Recognition of YkuI by a helical minibinder

The site on YkuI, a putative EAL-domain containing protein from Actinomycetes, posed a problem of mixed chemistry. Its prolines, leucines and aromatic rings offered nonpolar surface, but lay among arginines and carboxylates that are costly to bury without partners.

Target sequence: MTNRGRADAAGILSEFPRATIVFQPIVDLHEWRVVGFEALARFEDGAPPPLHLDRAGSMGIRAELELLLIEQAIEAMHALPAELSVTFNASGATILRPELAEMLRDLPRQWGLEIYEGATTADLATVRERVTELGGTLLVDDAGAVCADENRITVLRPDVVKIDRALFWQVADDLDAKARLTALLAAARAAGASVLVEGVSDAEQVERARELGSDYAQGYHLGFPAAASQIGEVLADLHRSIGVDAPGL

Starting binder, 63 residues: MSKEEKMKEEFKELLKKDPELKKKFKELIEKYGIPSEDEYIDLLIDSPDYSEMVKKIYKKIMK

Computed backbone of the complex, before any changes:
């Protein structure tokens, strides 16, 4: 990047609204306990993160925005129970940035990188190798594109396959969705990956996720995203209402 | 009716009852060129990291 390009990126980033980081619990369905959190950006203008990430992408600075958000998440997560993992969202291009490697190399906490499906220009095998070198967990989000998802799982060899909320919700009423989910689960099993289901919104959906053979789940029934300072209360509420265990309870 | 459809309906009702929120939606839709209020609601419901409005609606649906 030229000096002009670097200065342009910093200037353009200053035009974005500020973000804070919230953390959404990830529950182990076998042990019925919280095992980690997904770090999520919350922009002060109330716009959802995909809107600002897509804007940054159209300006050529998506990686810079993602690095900024991950840096903020690393700072904020210090207030979380240290034994619980944290996952960060990143494009393949961002995963390959040396700045990210420097942030993560000696992090004294288990961490994972969730590669967003759809818009990566990075060589996926190289992404897998980088995450392995850094010692983290690689998670892949479900994209809904049938052939792309299976190929990505084969190349990325992820540690966790995330099942998107929309797909999970659709399987009750849609045979194509059921077939698609079945294929994803088979691909995850063949790769030796664990499964995480998103969008669990009630007790019936917890049982459905268990019936599918999911290892983990997240969703509003299992805890809303909250600031790190509020996580103790979120975990206490989960334990009180549905019996989920967590450190410090 | 699916939980997604119920959440979308509750969003629309909330916007009818809360003029300040409706104004904020309109401002963001115009500022960022979102095609419609419906599309912005879909984006909010589909975004796992969006929280306070979706949290409020979720709790209302679940009682």
């Amino acid at each position: 990047m030229t000096n002009r390009g670097r200065a342009d990126a910093a200037g353009i980033l200053s035009e974005f609204p500020r973000a804070t980081i919230v953390f959404q619990p990830i529950v182990d369905l076998h042990e019925w306990r919280v095992v980690g959190f997904e770090a999520l950006a919350r922009f002060e203008d109330g716009a959802p993160p995909p809107l600002h990430l897509d804007r940054a992408g159209s300006m050529g600075i998506r990686a810079e925005l993602e690095l900024l958000l991950i840096e903020q998440a690393i700072e904020a997560m210090h207030a979380l129970p240290a034994e619980l993992s944290v996952t960060f969202n990143a494009s393949g291009a961002t995963i390959l940035r040396p700045e990210l490697a420097e942030m993560l190399r000696d992090l004294p906490r288990q961490w994972g990188l969730e590669i967003y499906e759809g818009a990566t220009t990075a060589d996926l095998a190289t992404v897998r190798e980088r995450v392995t070198e850094l010692g983290g967990t690689l998670l892949v989000d479900d994209a809904g594109a049938v052939c792309a998802d299976e190929n990505r799982i084969t190349v990325l060899r992820p540690d966790v396959v995330k099942i998107d909320r929309a797909l999970f919700w659709q399987v009750a009423d849609d045979l194509d969705a059921k077939a698609r989910l079945t294929a994803l689960l088979a691909a995850a099993r063949a790769a030796g990956a664990s499964v995480l289901v998103e969008g669990v919104s009630d007790a019936e959906q917890v049982e459905r996720a268990r019936e599918l053979g999911s290892d983990y789940a997240q969703g509003y029934h299992l805890g809303f995203p909250a600031a790190a300072s509020q996580i103790g209360e979120v975990l206490a509420d989960l334990h009180r209402s549905i019996g989920v265990d967590a450190p410090g309870l | 009716m699916s939980k997604e459809e119920k959440m979308k309906e509750e969003f629309k009702e909330l916007l009818k009852k809360d003029p300040e929120l409706k104004k904020k939606f309109k401002e963001l839709i115009e500022k960022y060129g979102i095609p419609s209020e419906d599309e912005y609601i879909d984006l909010l419901i589909d975004s796992p990291d969006y929280s306070e409005m979706v949290k409020k609606i979720y709790k209302k649906i679940m009682k």

Structures and outcomes alike were computed rather than measured, each effect coming from a comparison of predicted interfaces.

Initially, the binder's first helix touched target W169, its middle helices covered target P48 and L51, and its fourth lay against target Y220 and F224. Each mutant was made by editing the incumbent, the best binder so far.

1. Y40→R with D49→W gave a predicted loss. Binder Y40 had rested on target P48, and loop residue D49 on target L40 and P49, but the mutant could not be placed reliably. Tryptophan may have crowded the loop, although the arginine could also have been responsible.

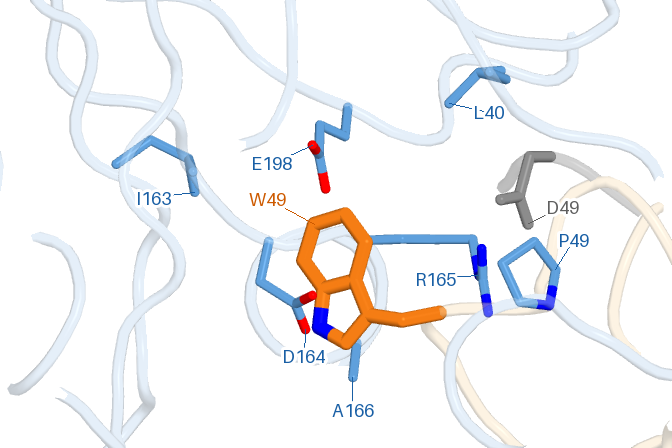
D49→W overlaid on the earlier pose near target L40, P49 and R165, with the old side chain gray, the new one orange and target residues blue. Throughout, dashed lines are the polar contacts of just the one model drawn; some don't hold up in repeat predictions, and the text doesn't count them.

2. S47→D with S51→G underperformed in silico. In the binder's loop, S47 had grazed target P48 and P50, while S51 had no lasting contact. No dependable pose emerged, leaving a charge beside nonpolar rings and a looser backbone as possible causes.

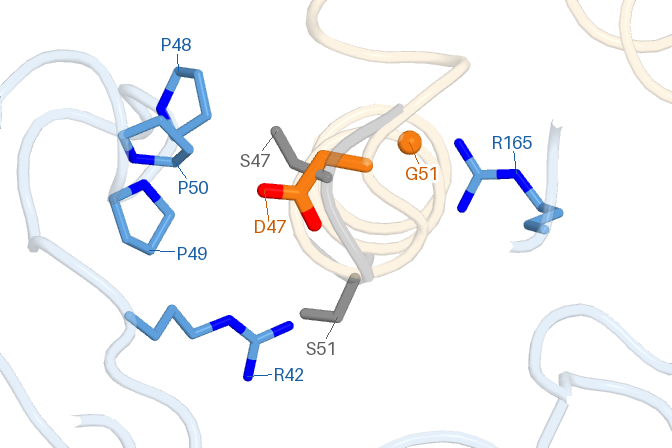
S47→D and S51→G overlaid on the earlier pose near target R42, P48 and P50.

3. The mutant carrying I45→W, D46→Y and E52→D scored below the incumbent. Binder D46 and E52 had formed salt bridges with target R165 and R42, respectively, and binder I45 a backbone hydrogen bond with that same R165. Disturbing these pairings plausibly hurt, but the new geometry was uncertain.

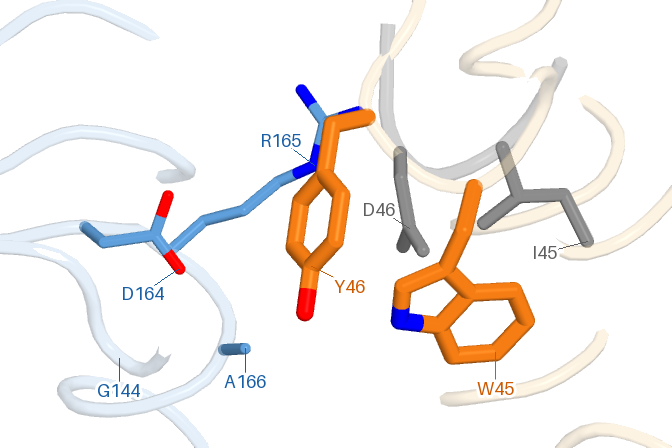
D46→Y and I45→W beside target D164, R165 and A166.

4. K3→M left the modelled interface about level and was not kept. Lysine in the first helix had touched target W169 and paired with target D202, whereas methionine only brushed target S201. That salt bridge apparently contributed little.

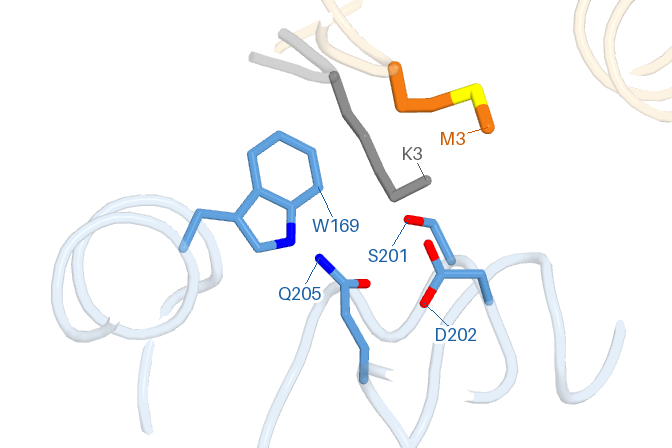
K3→M with target W169, S201, D202 and Q205.

5. With K24→N, Y40→F and I45→V, the modelled interface deteriorated. The original residues had, respectively, skimmed target D45, leaned on target P48 and made a backbone hydrogen bond to target R165. Without a trustworthy pose, the contacts offered no explanation.

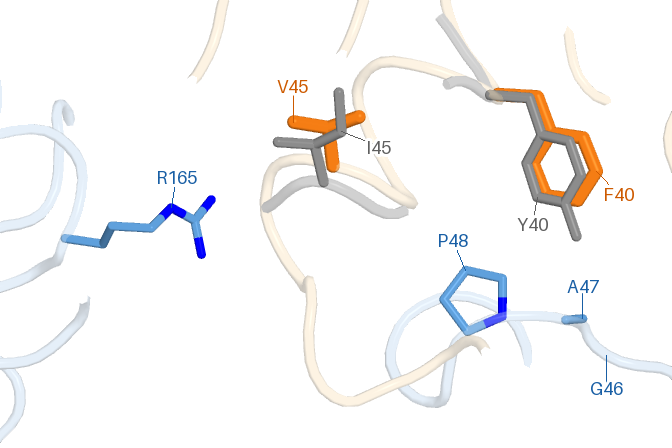
Y40→F and I45→V near target P48 and R165.

6. P35→G with S51→P brought a predicted loss. Neither binder loop position had held a steady contact, and the mutant's placement was unresolved. Removing one proline and adding another may have changed the backbone's preferred shape.

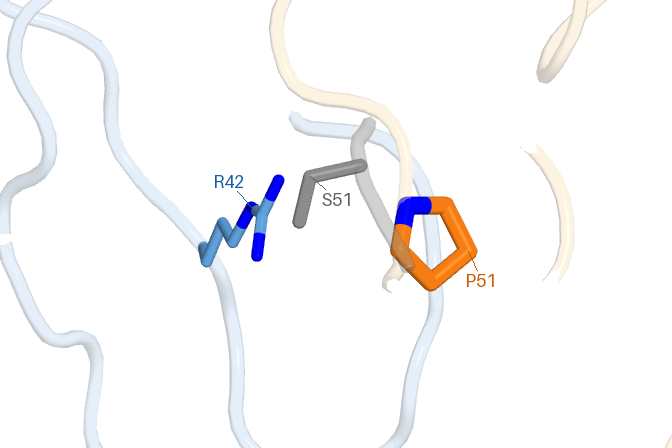
S51→P near target R42.

7. S47→L with P48→G scored below the incumbent, still the starting design. Binder S47 had lightly touched target P48 and P50, and the binder's own P48 had grazed target Q24, L40 and P225. No reliable pose was available to explain the result.

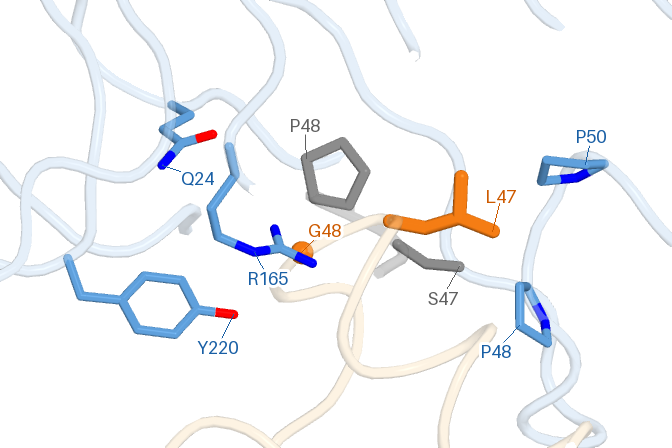
S47→L and P48→G among target Q24, P48, P50 and Y220.

8. K55→E produced a predicted gain and was carried forward. Lysine in the fourth helix had lain against target F224. Glutamate kept that contact, reached target Y220 and formed a salt bridge with target R42, which also gained a backbone hydrogen bond with binder Y50. Charge complementarity was the likely benefit.

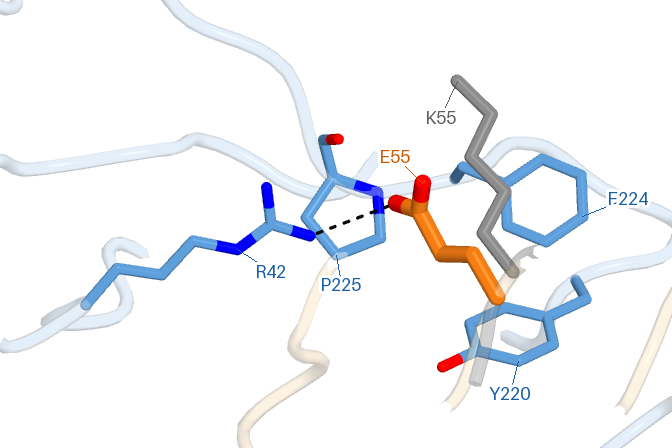
K55→E with target R42, Y220 and F224.

9. K3→M with D49→S outperformed the incumbent in silico, and both edits stayed. Methionine retained packing on target W169 but gave up polar links to target S201, D202 and Q205. Serine kept contact with target L40, left target P49, and gained a hydrogen bond to target Q24 and a backbone one to target R42. These bonds suggested that a small, neutral polar residue suited the loop, though D49→S was never tested alone.

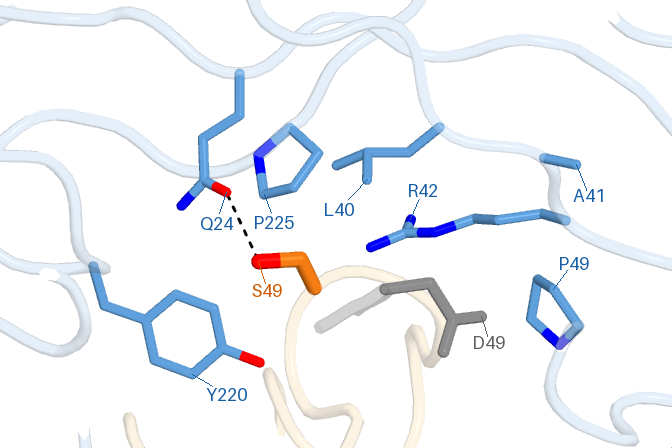
D49→S among target Q24, L40, R42 and P49.

10. Y32→F improved the modelled interface and was retained. Tyrosine in the second helix had hydrogen-bonded to target D45 and contacted target L51, H52 and R55; phenylalanine settled against target A47, L51 and H52. Binder K24 now engaged target D45, while binder Y50 exchanged its bond to target R42 for packing on target P50. This patch seemed to prefer a plain aromatic ring.

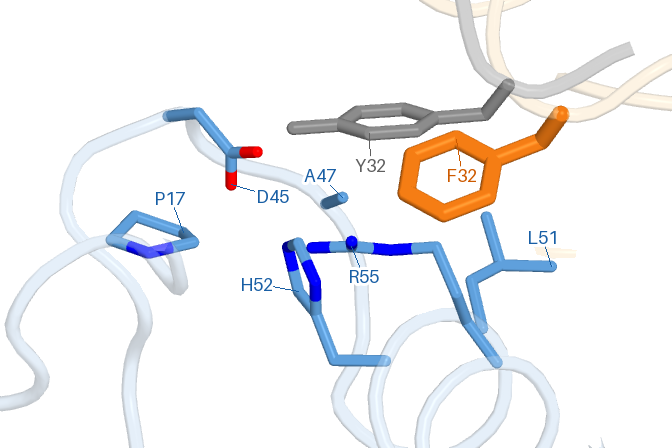
Y32→F beside target D45, A47, L51, H52 and R55.

11. S47→L with M62→K scored above the incumbent and replaced it. Where serine had only grazed target R165, leucine covered target P48 and P50, a plausible hydrophobic match. Binder position 62, previously without steady contact, now brushed target S201, D202 and H221. Some contacts of binder K24, P48 and Y50 lapsed, and neither edit's share was isolated.

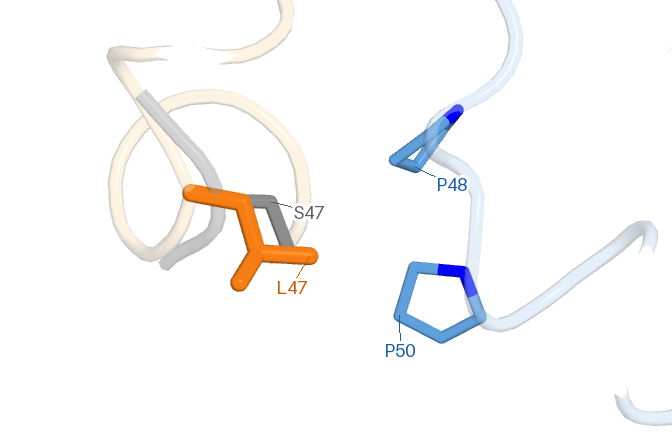
S47→L with target P48 and P50.

12. P48→G, M53→L and V54→S together yielded a predicted gain, and all were kept. Binder positions 48 and 54 both lost packing on target Y220, although glycine preserved the backbone hydrogen bond to it; binder position 53 remained without a steady partner. The contacts did not explain the gain. S47→L and P48→G, unfavorable together in mutant 7, now coexisted in the incumbent, suggesting that their effect depended on the surrounding sequence.

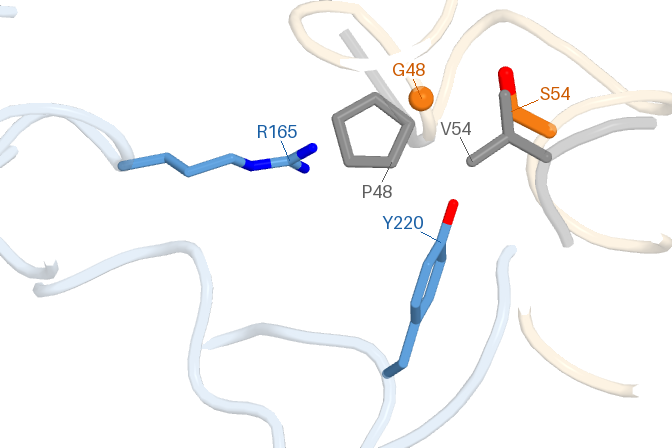
P48→G and V54→S near target R165 and Y220.

13. Y40→F alone underperformed in silico. Tyrosine in the third helix had lightly touched target G46, A47, P48 and L51, while phenylalanine reached only the last two. The hydroxyl may have provided useful reach toward the target's loop.

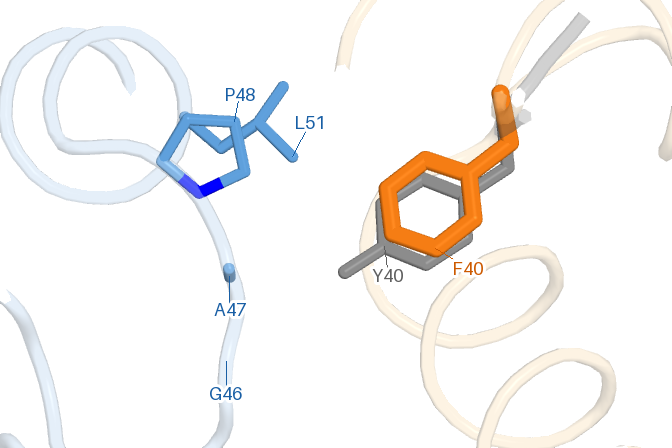
Y40→F beside target G46, A47, P48 and L51.

14. K56→E caused a large predicted loss. Neither side chain at this fourth-helix position steadily touched the target. Elsewhere, target P48 lost packing from binder L43 and gained it from binder Y40, while binder D46 and E52 added contacts with target R165 and R42, respectively. These shifts hardly accounted for so large an effect; repulsion from nearby binder E52 and E55 was one possibility.

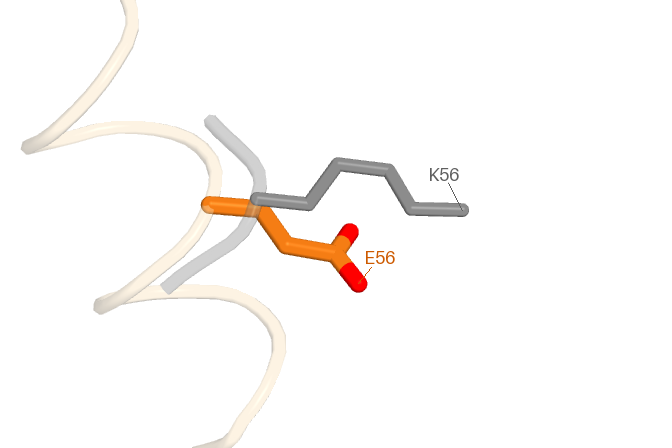
K56→E, with no target residue close enough to be drawn.

15. The modelled interface deteriorated with E4→K, Y40→F and S49→D. Binder position 4 still rested on target W169, and phenylalanine again lost touch with target G46 and A47. Aspartate kept serine's hydrogen bonds, adding packing on target Q24 and a salt bridge to target R165. An extra ion pair thus guaranteed nothing, although Y40→F alone might have explained the loss.

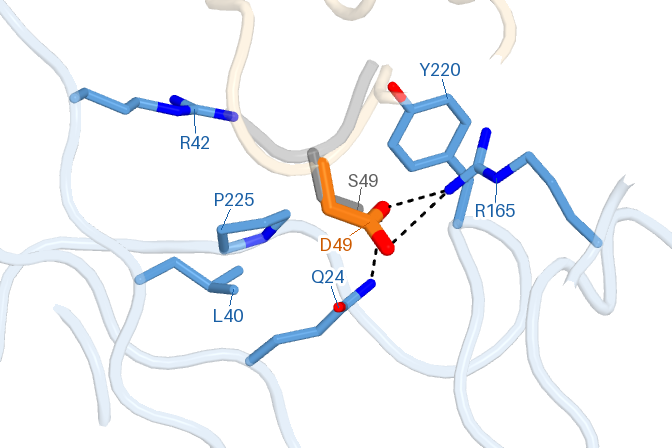
S49→D among target Q24, L40, R42 and R165.

16. K17→E with Y40→F scored below the incumbent. Binder position 17, in the first helix, had no steady contact before or after. The ring at binder position 40 lost the same light contacts as in mutant 13, making it the likelier cause.

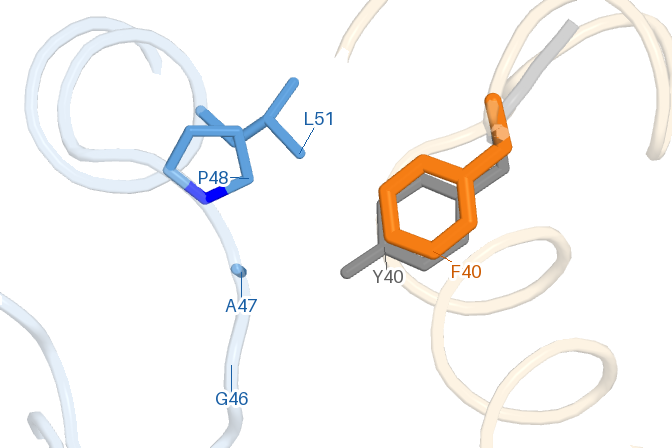
Y40→F near target G46, A47, P48 and L51.

The best design was mutant 12, which scored far above the start and had a confidently predicted interface. It carried K3→M, Y32→F, S47→L, P48→G, D49→S, M53→L, V54→S, K55→E and M62→K.

Final binder: MSMEEKMKEEFKELLKKDPELKKKFKELIEKFGIPSEDEYIDLLIDLGSYSELSEKIYKKIKK

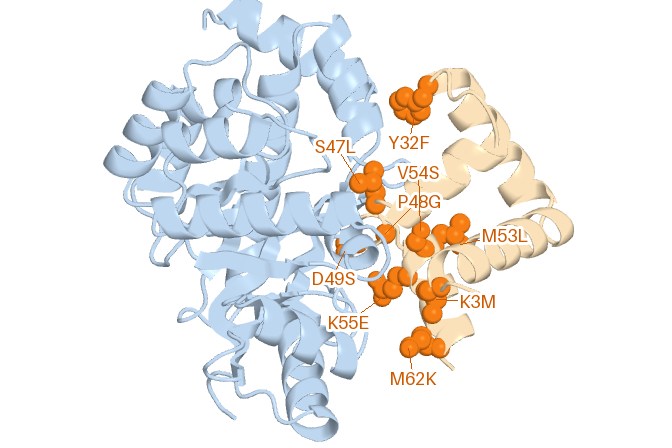
The final complex, with the target pale blue, the binder pale orange and side chains that differ from the start as orange spheres.

The predictions favored nonpolar side chains over target P48, P50 and L51, supplied by binder F32, I34, L43, L44 and L47. Aromatic rings covered neighboring surfaces, binder Y50 on target L40 and P49, and binder Y58 on target Y220 and F224. Polar recognition was best served by a carboxylate at binder position 55 facing target R42, alongside small loop residues, binder G48 and S49, hydrogen-bonded to target Y220, Q24 and R42. The predictions disfavored removing the hydroxyl of binder Y40 and, especially, reversing the charge of binder K56. Less certainly, since those edits came in combinations, they argued against bulky aromatics at binder positions 45, 46 and 49, and glycine or proline at binder position 51.